# Reading an antibody interface on an SRPBCC family protein

How does an antibody grip a surface that mixes greasy side chains with charges and backbone polar groups? Covering nonpolar surface pays, but any polar group stripped of water needs a new partner. This is the problem posed by our target, an SRPBCC family protein from an Alphaproteobacteria bacterium.

Target sequence: MHRLLHATAGFVVAAVLSCPAQAAVNDAAANGFSVTETAHIAAGPDKVYAELIAPSHWWSAAHSYSKDAANFSLDAKAGGCWTEKLPDGGAVCHLTVTFVDPGKSLVLHGGLGPLSGLGIAGALTYELKAANGGTDITMTYNVGGYLKDGLAAFAPPVDHVLGEQLARLKARIETGSPETK

Starting antibody Fv: VH: EVQLQESGPSLVKPSQTLSLTCSVTGDSDSSYLISWIRKFPGNKLEYMGYIFDDGDTGYHPSLKSRISITRDTSKNQHYLQLSSVTTEDTATYYCANGARDYWGEGTLVTVSA VL: DIVLTQSPATLSVTPGDSVSLSCRASQSVNNLLHWYQQKSHESPRLLIKYASESVSGIPSRFSGSGSGTDFTLSINSVETEDFGMYFCQQSVSSPLTFGGGTKLEIK

Folding the sequences together gives this model.
Amino acid sequence: MHRLLHATAGFVVAAVLSCPAQAAVNDAAANGFSVTETAHIAAGPDKVYAELIAPSHWWSAAHSYSKDAANFSLDAKAGGCWTEKLPDGGAVCHLTVTFVDPGKSLVLHGGLGPLSGLGIAGALTYELKAANGGTDITMTYNVGGYLKDGLAAFAPPVDHVLGEQLARLKARIETGSPETK
Amino acid sequence: EVQLQESGPSLVKPSQTLSLTCSVTGDSDSSYLISWIRKFPGNKLEYMGYIFDDGDTGYHPSLKSRISITRDTSKNQHYLQLSSVTTEDTATYYCANGARDYWGEGTLVTVSA
Amino acid sequence: DIVLTQSPATLSVTPGDSVSLSCRASQSVNNLLHWYQQKSHESPRLLIKYASESVSGIPSRFSGSGSGTDFTLSINSVETEDFGMYFCQQSVSSPLTFGGGTKLEIK
């Protein structure tokens, strides 16, 4: 007696076609704060890393001194800079690379944007893990330093900006454009 | 001590641009990060956006296409512009420092034909 | 968006009573929850920051507690100057959001 097993190939549309980037302030105090952003990107870690180290492709010009993302570059080696060129022949080293593991991890140090001119610096960490046919990326920014009235009020705006940039990286990789809806 | 004061028109017609000024006096450290918040009739509060001292901004997603926050560091003034207003933009508008422990007095803006 | 639900909507009390106001978040906000008072024709005033941290110049009868999703503002021995609106606000995730408010009124 042959038993016929009926396998119904159900077409399952993934309910998480655009699992949104998760953005949260982990902690905020007078002497510093911590923020974490996460996303799932539908591409392998090597492709994600290649775009990550090309910030001119995805970082918003609205969050730059020159207002032109083409002025960004990142030298992804220990001691390299995330650089922005300025119109008068000047330059900004926004962050210094302190650790690279290509396709897996990138760590940078410095004060982003409005933080750079204050006695404030942070560690910006990107970690990439292969997952579910794509990459889970985690970005953490831990900031410390001195400000007379404390640093805690800066955490929500910093979280907002960094969450937007991670979403732009995801959109760049998945659609070819960093613009998000 | 820090003082914030909103100023601008109290009546704006639909489809026009609402423009407000926040003037900050006192300790300049408190003006490093300025926020705009509005209170609708019915006591609903909405965080509209912020500006840092270097001009960097962030906006509420529902307002992003219509809002602009700018500053003039020489005058210690911050500006809110909200374009294409409707009667739903009728609210009391406040500026506050980043920690929101100092608020302006607020200014009621009515959007009416 | 993180929704903050405040209860009760209105609380009628006699001066001298002790009261508790509730704020519930739709997801964890850790301890990044703040409380404001707004009296008629005044600007909001920060009362409590980071769930339970006191604010300079605020009377000690105001205190906060909670973490995660459930938060309480307590007023020990309400005074006549305390009547007005009370709002909670989260700063864990953008957009920053406020609760709908609790009106504290005289009985």

All structures and binding effects here are computed predictions, and none has been measured. Numbering runs sequentially along each chain rather than following an antibody scheme. VH and VL mark the binder's residues, and each variant is compared with the parent, the best design so far.

## 1. VH 54 and VL 92

Q: VH D54 rests against target P114, while VL V92 touches target A24 and shares a backbone hydrogen bond with V25. With D to V at VH position 54 and V to D at VL position 92, is the predicted binder stronger or weaker?

A: Far weaker, so the parent stays. No reliable pose emerges. A carboxylate may sit poorly beside the nonpolar target strand, but either mutation could be responsible.

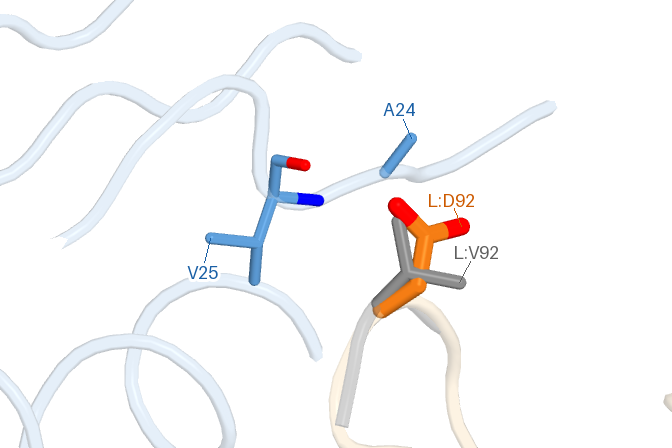
V to D at VL position 92 near target A24 and V25, with the old side chain gray, the new one orange and the target blue. Dashes in these pictures mark polar contacts in a single prediction; the text counts only contacts that most of the models share.

## 2. VH 32 and VL 30

Q: VH Y32 packs against target L118 and F154, and VL N30 grazes target V25 and N26. Are Y to L at VH position 32 and N to K at VL position 30 together predicted to be enhancing, neutral or detrimental?

A: Enhancing, and both are carried forward. VH L32 meets target L147 and F154, while VL K30 hydrogen-bonds to target N26 and the V25 backbone. Leucine plausibly suits the greasy patch and lysine has more reach, though their contributions cannot be separated.

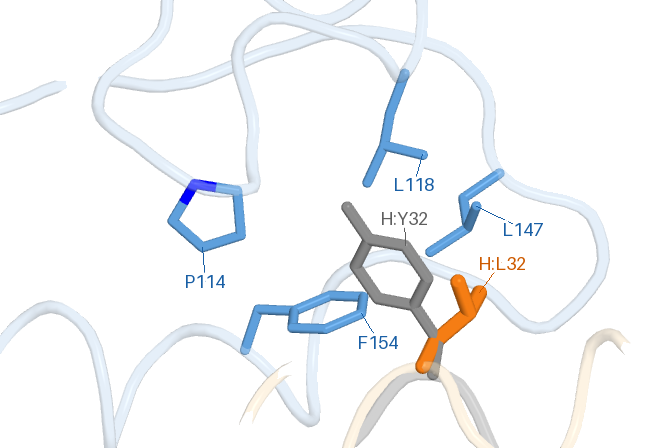
Y to L at VH position 32, with target P114, L118, L147 and F154.

## 3. VH 33 and VL 50

Q: VH L33 contacts target F154 and P157, and VL Y50 lies against target A28 and A152. With L to G at VH position 33 and Y to W at VL position 50, is binding predicted to tighten?

A: No, it is far weaker, and both are discarded. The complex cannot be modelled with confidence. Glycine may leave a hole, or tryptophan may crowd the two alanines.

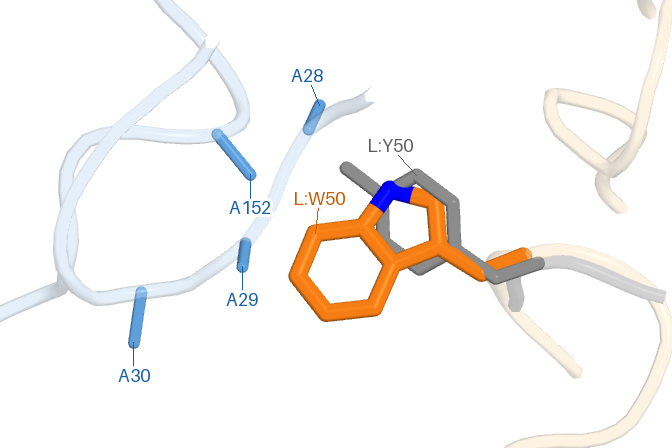
Y to W at VL position 50, overlaid on the parent's pose, with target A28, A29, A30 and A152.

## 4. VH 57

Q: VH T57 only brushes target H63. Is predicted binding tighter or looser after T to A at position 57?

A: Tighter, and this variant becomes the parent. Alanine makes the same marginal contact, so the contacts do not explain the gain.

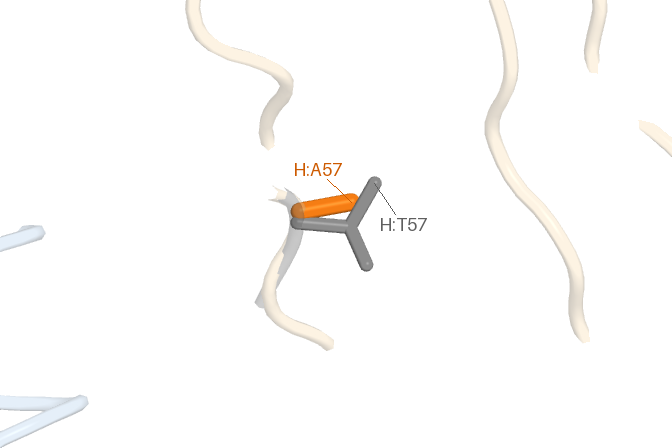
T to A at VH position 57, with no target residue near enough to draw.

## 5. VH 33 and VL 93

Q: VH L33 leans on target P157, and VL S93 hydrogen-bonds to the target A23 backbone. Are L to F at VH position 33 and S to E at VL position 93 bad news for predicted binding?

A: Yes, it suffers, and neither is kept. VH F33 reaches target A153, F154 and P157, but VL E93 loses the hydrogen bond and skims target A23, A24 and D159. Repulsion from D159 or crowding by the ring could outweigh the added packing.

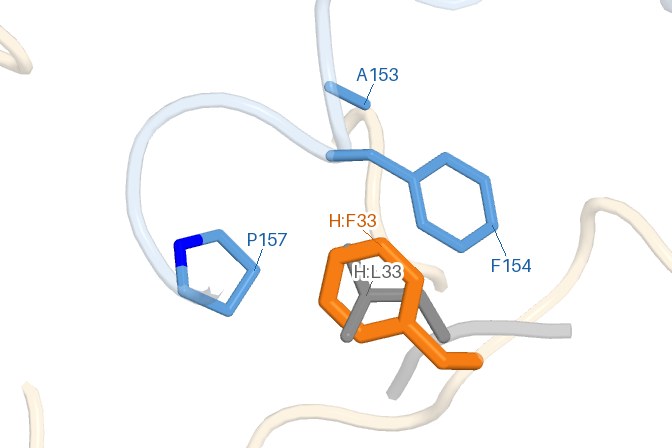
L to F at VH position 33, with target A153, F154 and P157.

## 6. VL 94

Q: VL S94 nestles against target H160 and hydrogen-bonds to it. Does K in place of S at position 94 give a stronger or weaker predicted binder?

A: A far weaker one, so serine stays. The variant finds no dependable pose. A long, charged side chain probably cannot fit where the small hydroxyl meets the histidine.

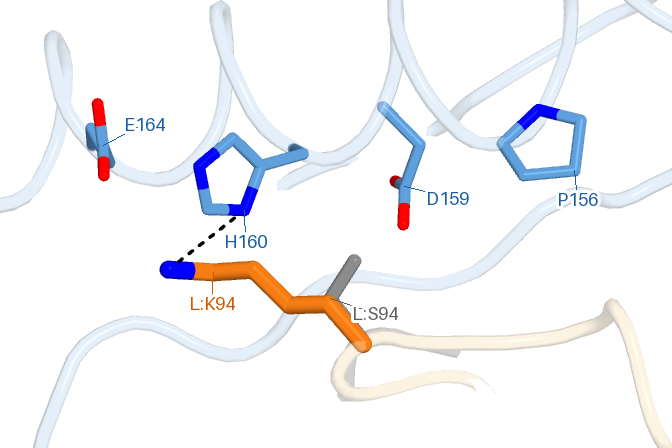
S to K at VL position 94, with target P156, D159, H160 and E164.

## 7. VL 30 and VL 94

Q: VL K30 bonds to the target V25 backbone and touches N26, while VL S94 bonds to target H160. How would you classify the predicted effect of K to M at position 30 with S to T at position 94?

A: Strongly detrimental, and the parent stands. VL T94 keeps its H160 contacts. VL M30 still touches N26 but loses the hydrogen bond, and VL S93 loses its bond to target A23. A loosened hold on the strand may be the cause, though threonine's extra methyl could also matter.

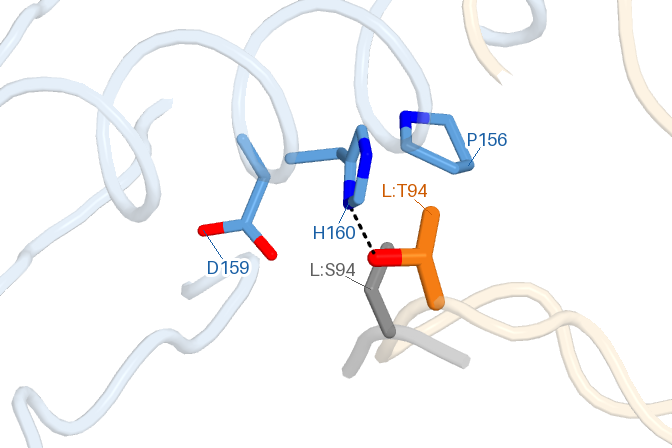
S to T at VL position 94, with target P156, D159 and H160.

## 8. VH 52

Q: VH F52 packs against target P114, F154 and P157. After F to N at position 52, does the model bind more tightly?

A: No, much more weakly, so phenylalanine stays. Asparagine makes no lasting contact, and the binder adopts a different pose. The ring likely anchors the interface by joining three nonpolar residues, which a small amide cannot do.

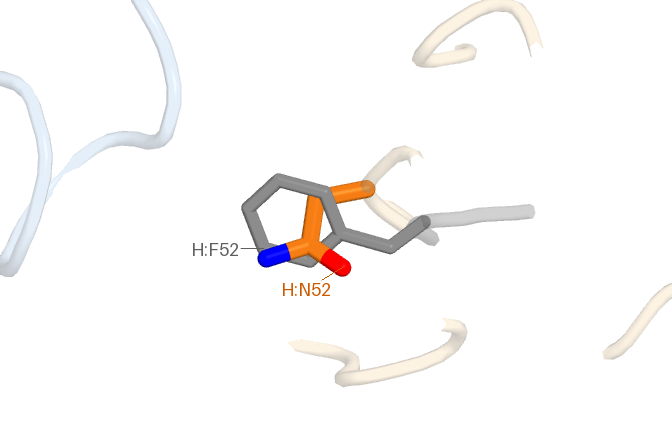
F to N at VH position 52, with the parent overlaid on the variant's pose and no target residue near enough to draw.

## 9. VH 53

Q: VH D53 has no steady contact with the target. Should we expect tighter or looser binding from D to Y at position 53?

A: Tighter, and tyrosine is carried forward. It packs against target P114 and L118 and hydrogen-bonds to the P114 backbone. It seems to answer both needs of this spot, covering nonpolar surface while partnering a polar group.

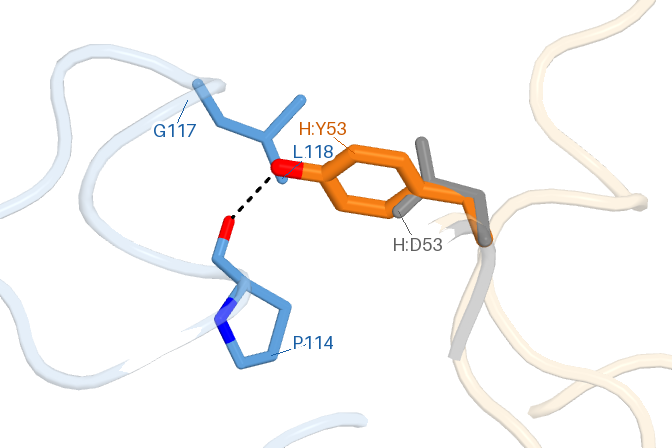
D to Y at VH position 53, with target P114, G117 and L118.

## 10. VH 52 and VH 54

Q: VH F52 sits against target P114, F154 and P157, and VH D54 also touches P114. Do F to Y at position 52 and D to A at position 54 spell trouble for predicted binding?

A: Yes, it falls sharply, and both are dropped. VH Y52 keeps the ring's contacts, VH A54 hardly reaches P114, and VH D27 now lies near the like-charged target D149. A hydroxyl in greasy surroundings or lost packing at 54 could explain the fall.

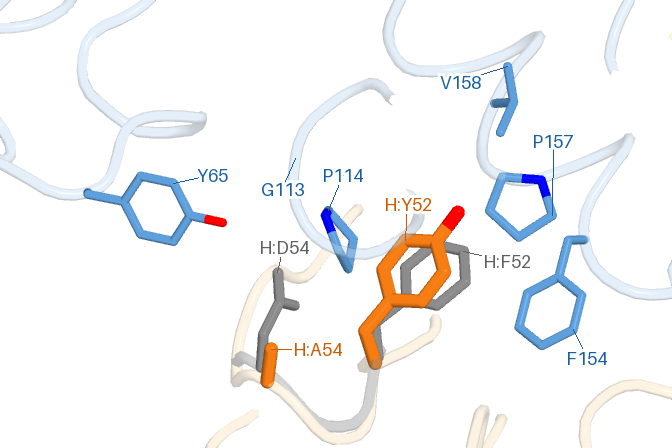
F to Y at VH position 52 and D to A at VH position 54, with target residues including P114, F154 and P157.

## 11. VH 54 and VL 92

Q: VH D54 touches target P114, and VL V92 pairs backbones with target V25. With D to N at VH position 54 and V to R at VL position 92, is the predicted binder stronger or weaker?

A: Neither; it is about equivalent, so the parent remains. VH N54 keeps the P114 contact. VL R92 keeps the pairing, touches target A24 and adds another bond to the V25 backbone. However, VL K30 trades its contacts for a bond to the target N26 backbone, and VH D27 nears target D149. Gains and losses may cancel.

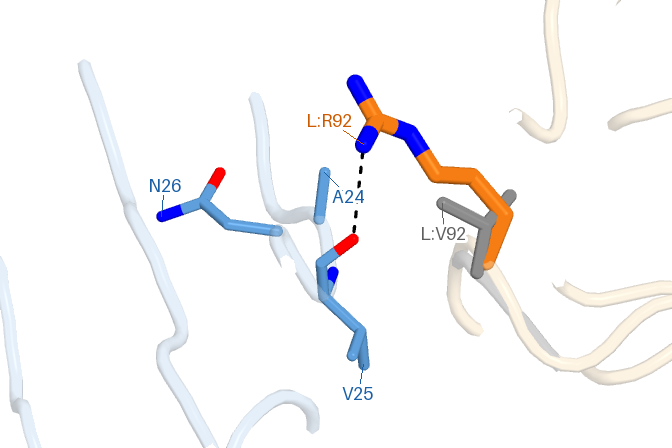
V to R at VL position 92, with target A24, V25 and N26.

## 12. VH 28

Q: VH S28 grazes target D149. Is S to Y at position 28 predicted to be enhancing, neutral or detrimental?

A: Neutral, and it is not kept. Tyrosine finds no steady partner, which suggests that this position lies outside the working interface.

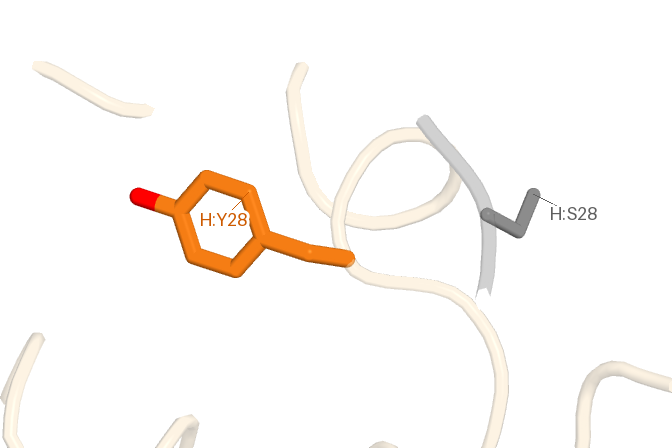
S to Y at VH position 28, with the parent overlaid on the variant's pose and no target residue near enough to draw.

## 13. VH 29 and VH 33

Q: VH D29 sits near the like-charged target D149, and VH L33 contacts target F154 and P157. Do D to I at position 29 and L to W at position 33 tighten predicted binding?

A: No, it is far weaker, and both are set aside. VH I29 makes no lasting contact. VH W33 adds target A153 and VH Y53 gains F154, but VH L32 loses target L147 and F154, and VH Y50 loses its bond to the P157 backbone. Tryptophan may be displacing its neighbours, although its effect is not isolated.

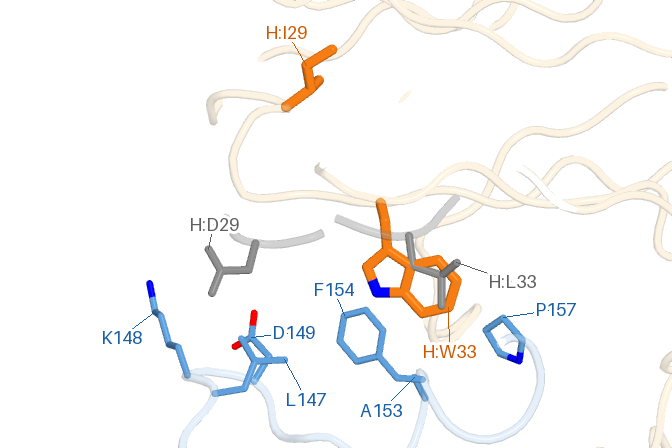
D to I at VH position 29 and L to W at VH position 33, with target residues including D149, A153, F154 and P157.

## 14. VH 28 and VH 99

Q: VH S28 brushes target D149, and VH A99 brushes target A153. Is computed binding tighter or looser with S to P at position 28 and A to N at position 99?

A: Neither, really, so the parent is unchanged. VH P28 has no steady contact, VH N99 only skims D149 and A153, and VH D27 approaches D149. Both positions appear peripheral.

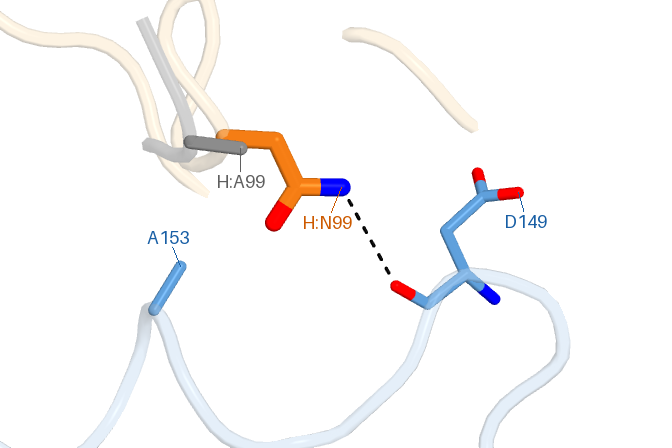
A to N at VH position 99, with target D149 and A153.

## 15. VL 92 and VL 93

Q: VL V92 and S93 hydrogen-bond to the backbone of target V25 and A23, respectively. Are V to R at position 92 and S to N at position 93 bad news for predicted binding?

A: No, the news is neutral, and neither is adopted. VL R92 keeps the backbone pairing and touches target A24, while VL N93 loses the A23 bond. VL K30 again swaps its contacts for the target N26 backbone. The A23 bond seems dispensable, at least alongside arginine.

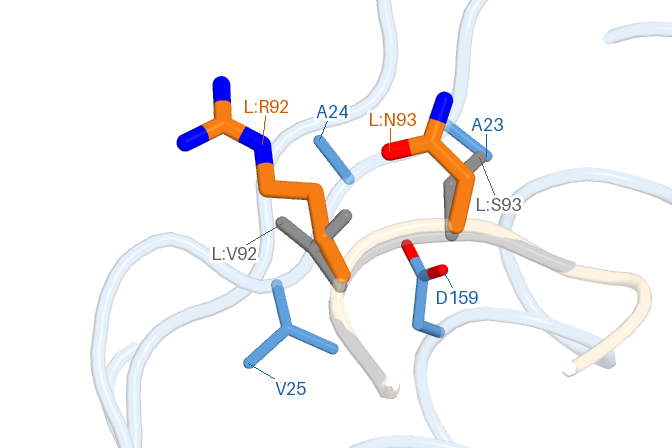
V to R at VL position 92 and S to N at VL position 93, with target A23, A24, V25 and D159.

## 16. VH 53

Q: VH Y53 covers target P114 and L118 and bonds to the P114 backbone. Does Y to R at position 53 make a stronger or weaker predicted binder?

A: A weaker one, so tyrosine stays. Arginine holds no steady contact, and VL S93 loses its bond to target A23. Like the original aspartate, this charged side chain seems poorly matched to the nonpolar patch.

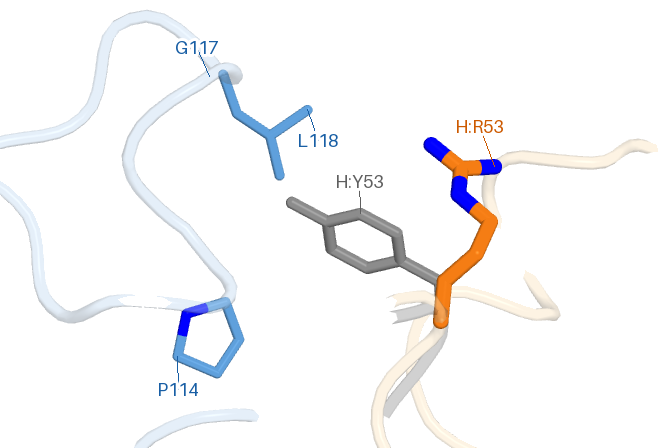
Y to R at VH position 53, with target P114, G117 and L118.

## What this target wants

The best design is variant 9. It carries Y to L at VH position 32, D to Y at VH position 53, T to A at VH position 57 and N to K at VL position 30. It is predicted to bind far better than the starting antibody, with a confidently modelled interface.

Final design: VH: EVQLQESGPSLVKPSQTLSLTCSVTGDSDSSLLISWIRKFPGNKLEYMGYIFYDGDAGYHPSLKSRISITRDTSKNQHYLQLSSVTTEDTATYYCANGARDYWGEGTLVTVSA VL: DIVLTQSPATLSVTPGDSVSLSCRASQSVKNLLHWYQQKSHESPRLLIKYASESVSGIPSRFSGSGSGTDFTLSINSVETEDFGMYFCQQSVSSPLTFGGGTKLEIK

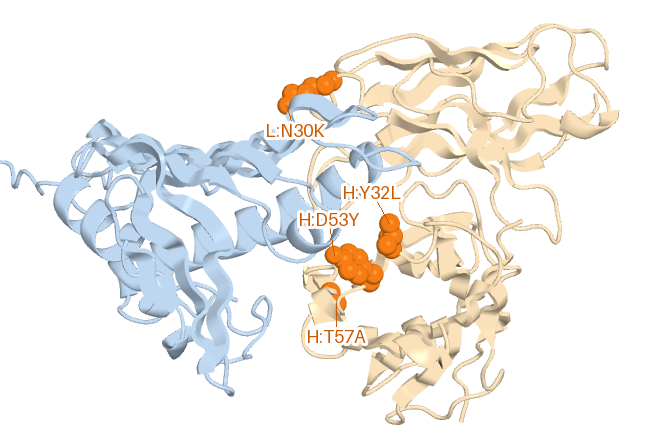
The whole final complex, with the target pale blue, the binder pale orange and side chains that differ from the start as orange spheres.

The predictions favor well-fitted nonpolar cover for target P114, L118, L147, F154 and P157. Single mutations give the clearest support to phenylalanine at VH 52 and tyrosine at VH 53. Leucines at VH 32 and 33 complete the patch, though their evidence comes from paired mutations. Alanine at VH 57 helps for reasons the contacts do not reveal.

Around this patch, the models favor hydrogen bonds. VL S94 offers a small hydroxyl to target H160, VL K30 and the VL 92 backbone hold target V25, and VH Y50 and D56 engage the target P157 backbone and H63. Aspartate or asparagine at VH 54 preserves contact with target P114, while VH 28 and 99 appear tolerant.

The predictions argue against losing the ring at VH 52, placing a charge at VH 53, or putting lysine at VL 94. Less certainly, they disfavor glycine or large aromatics at VH 33 and acidic residues at VL 92 and 93. Extra bulk appears useful only where it reaches the target without disturbing existing contacts.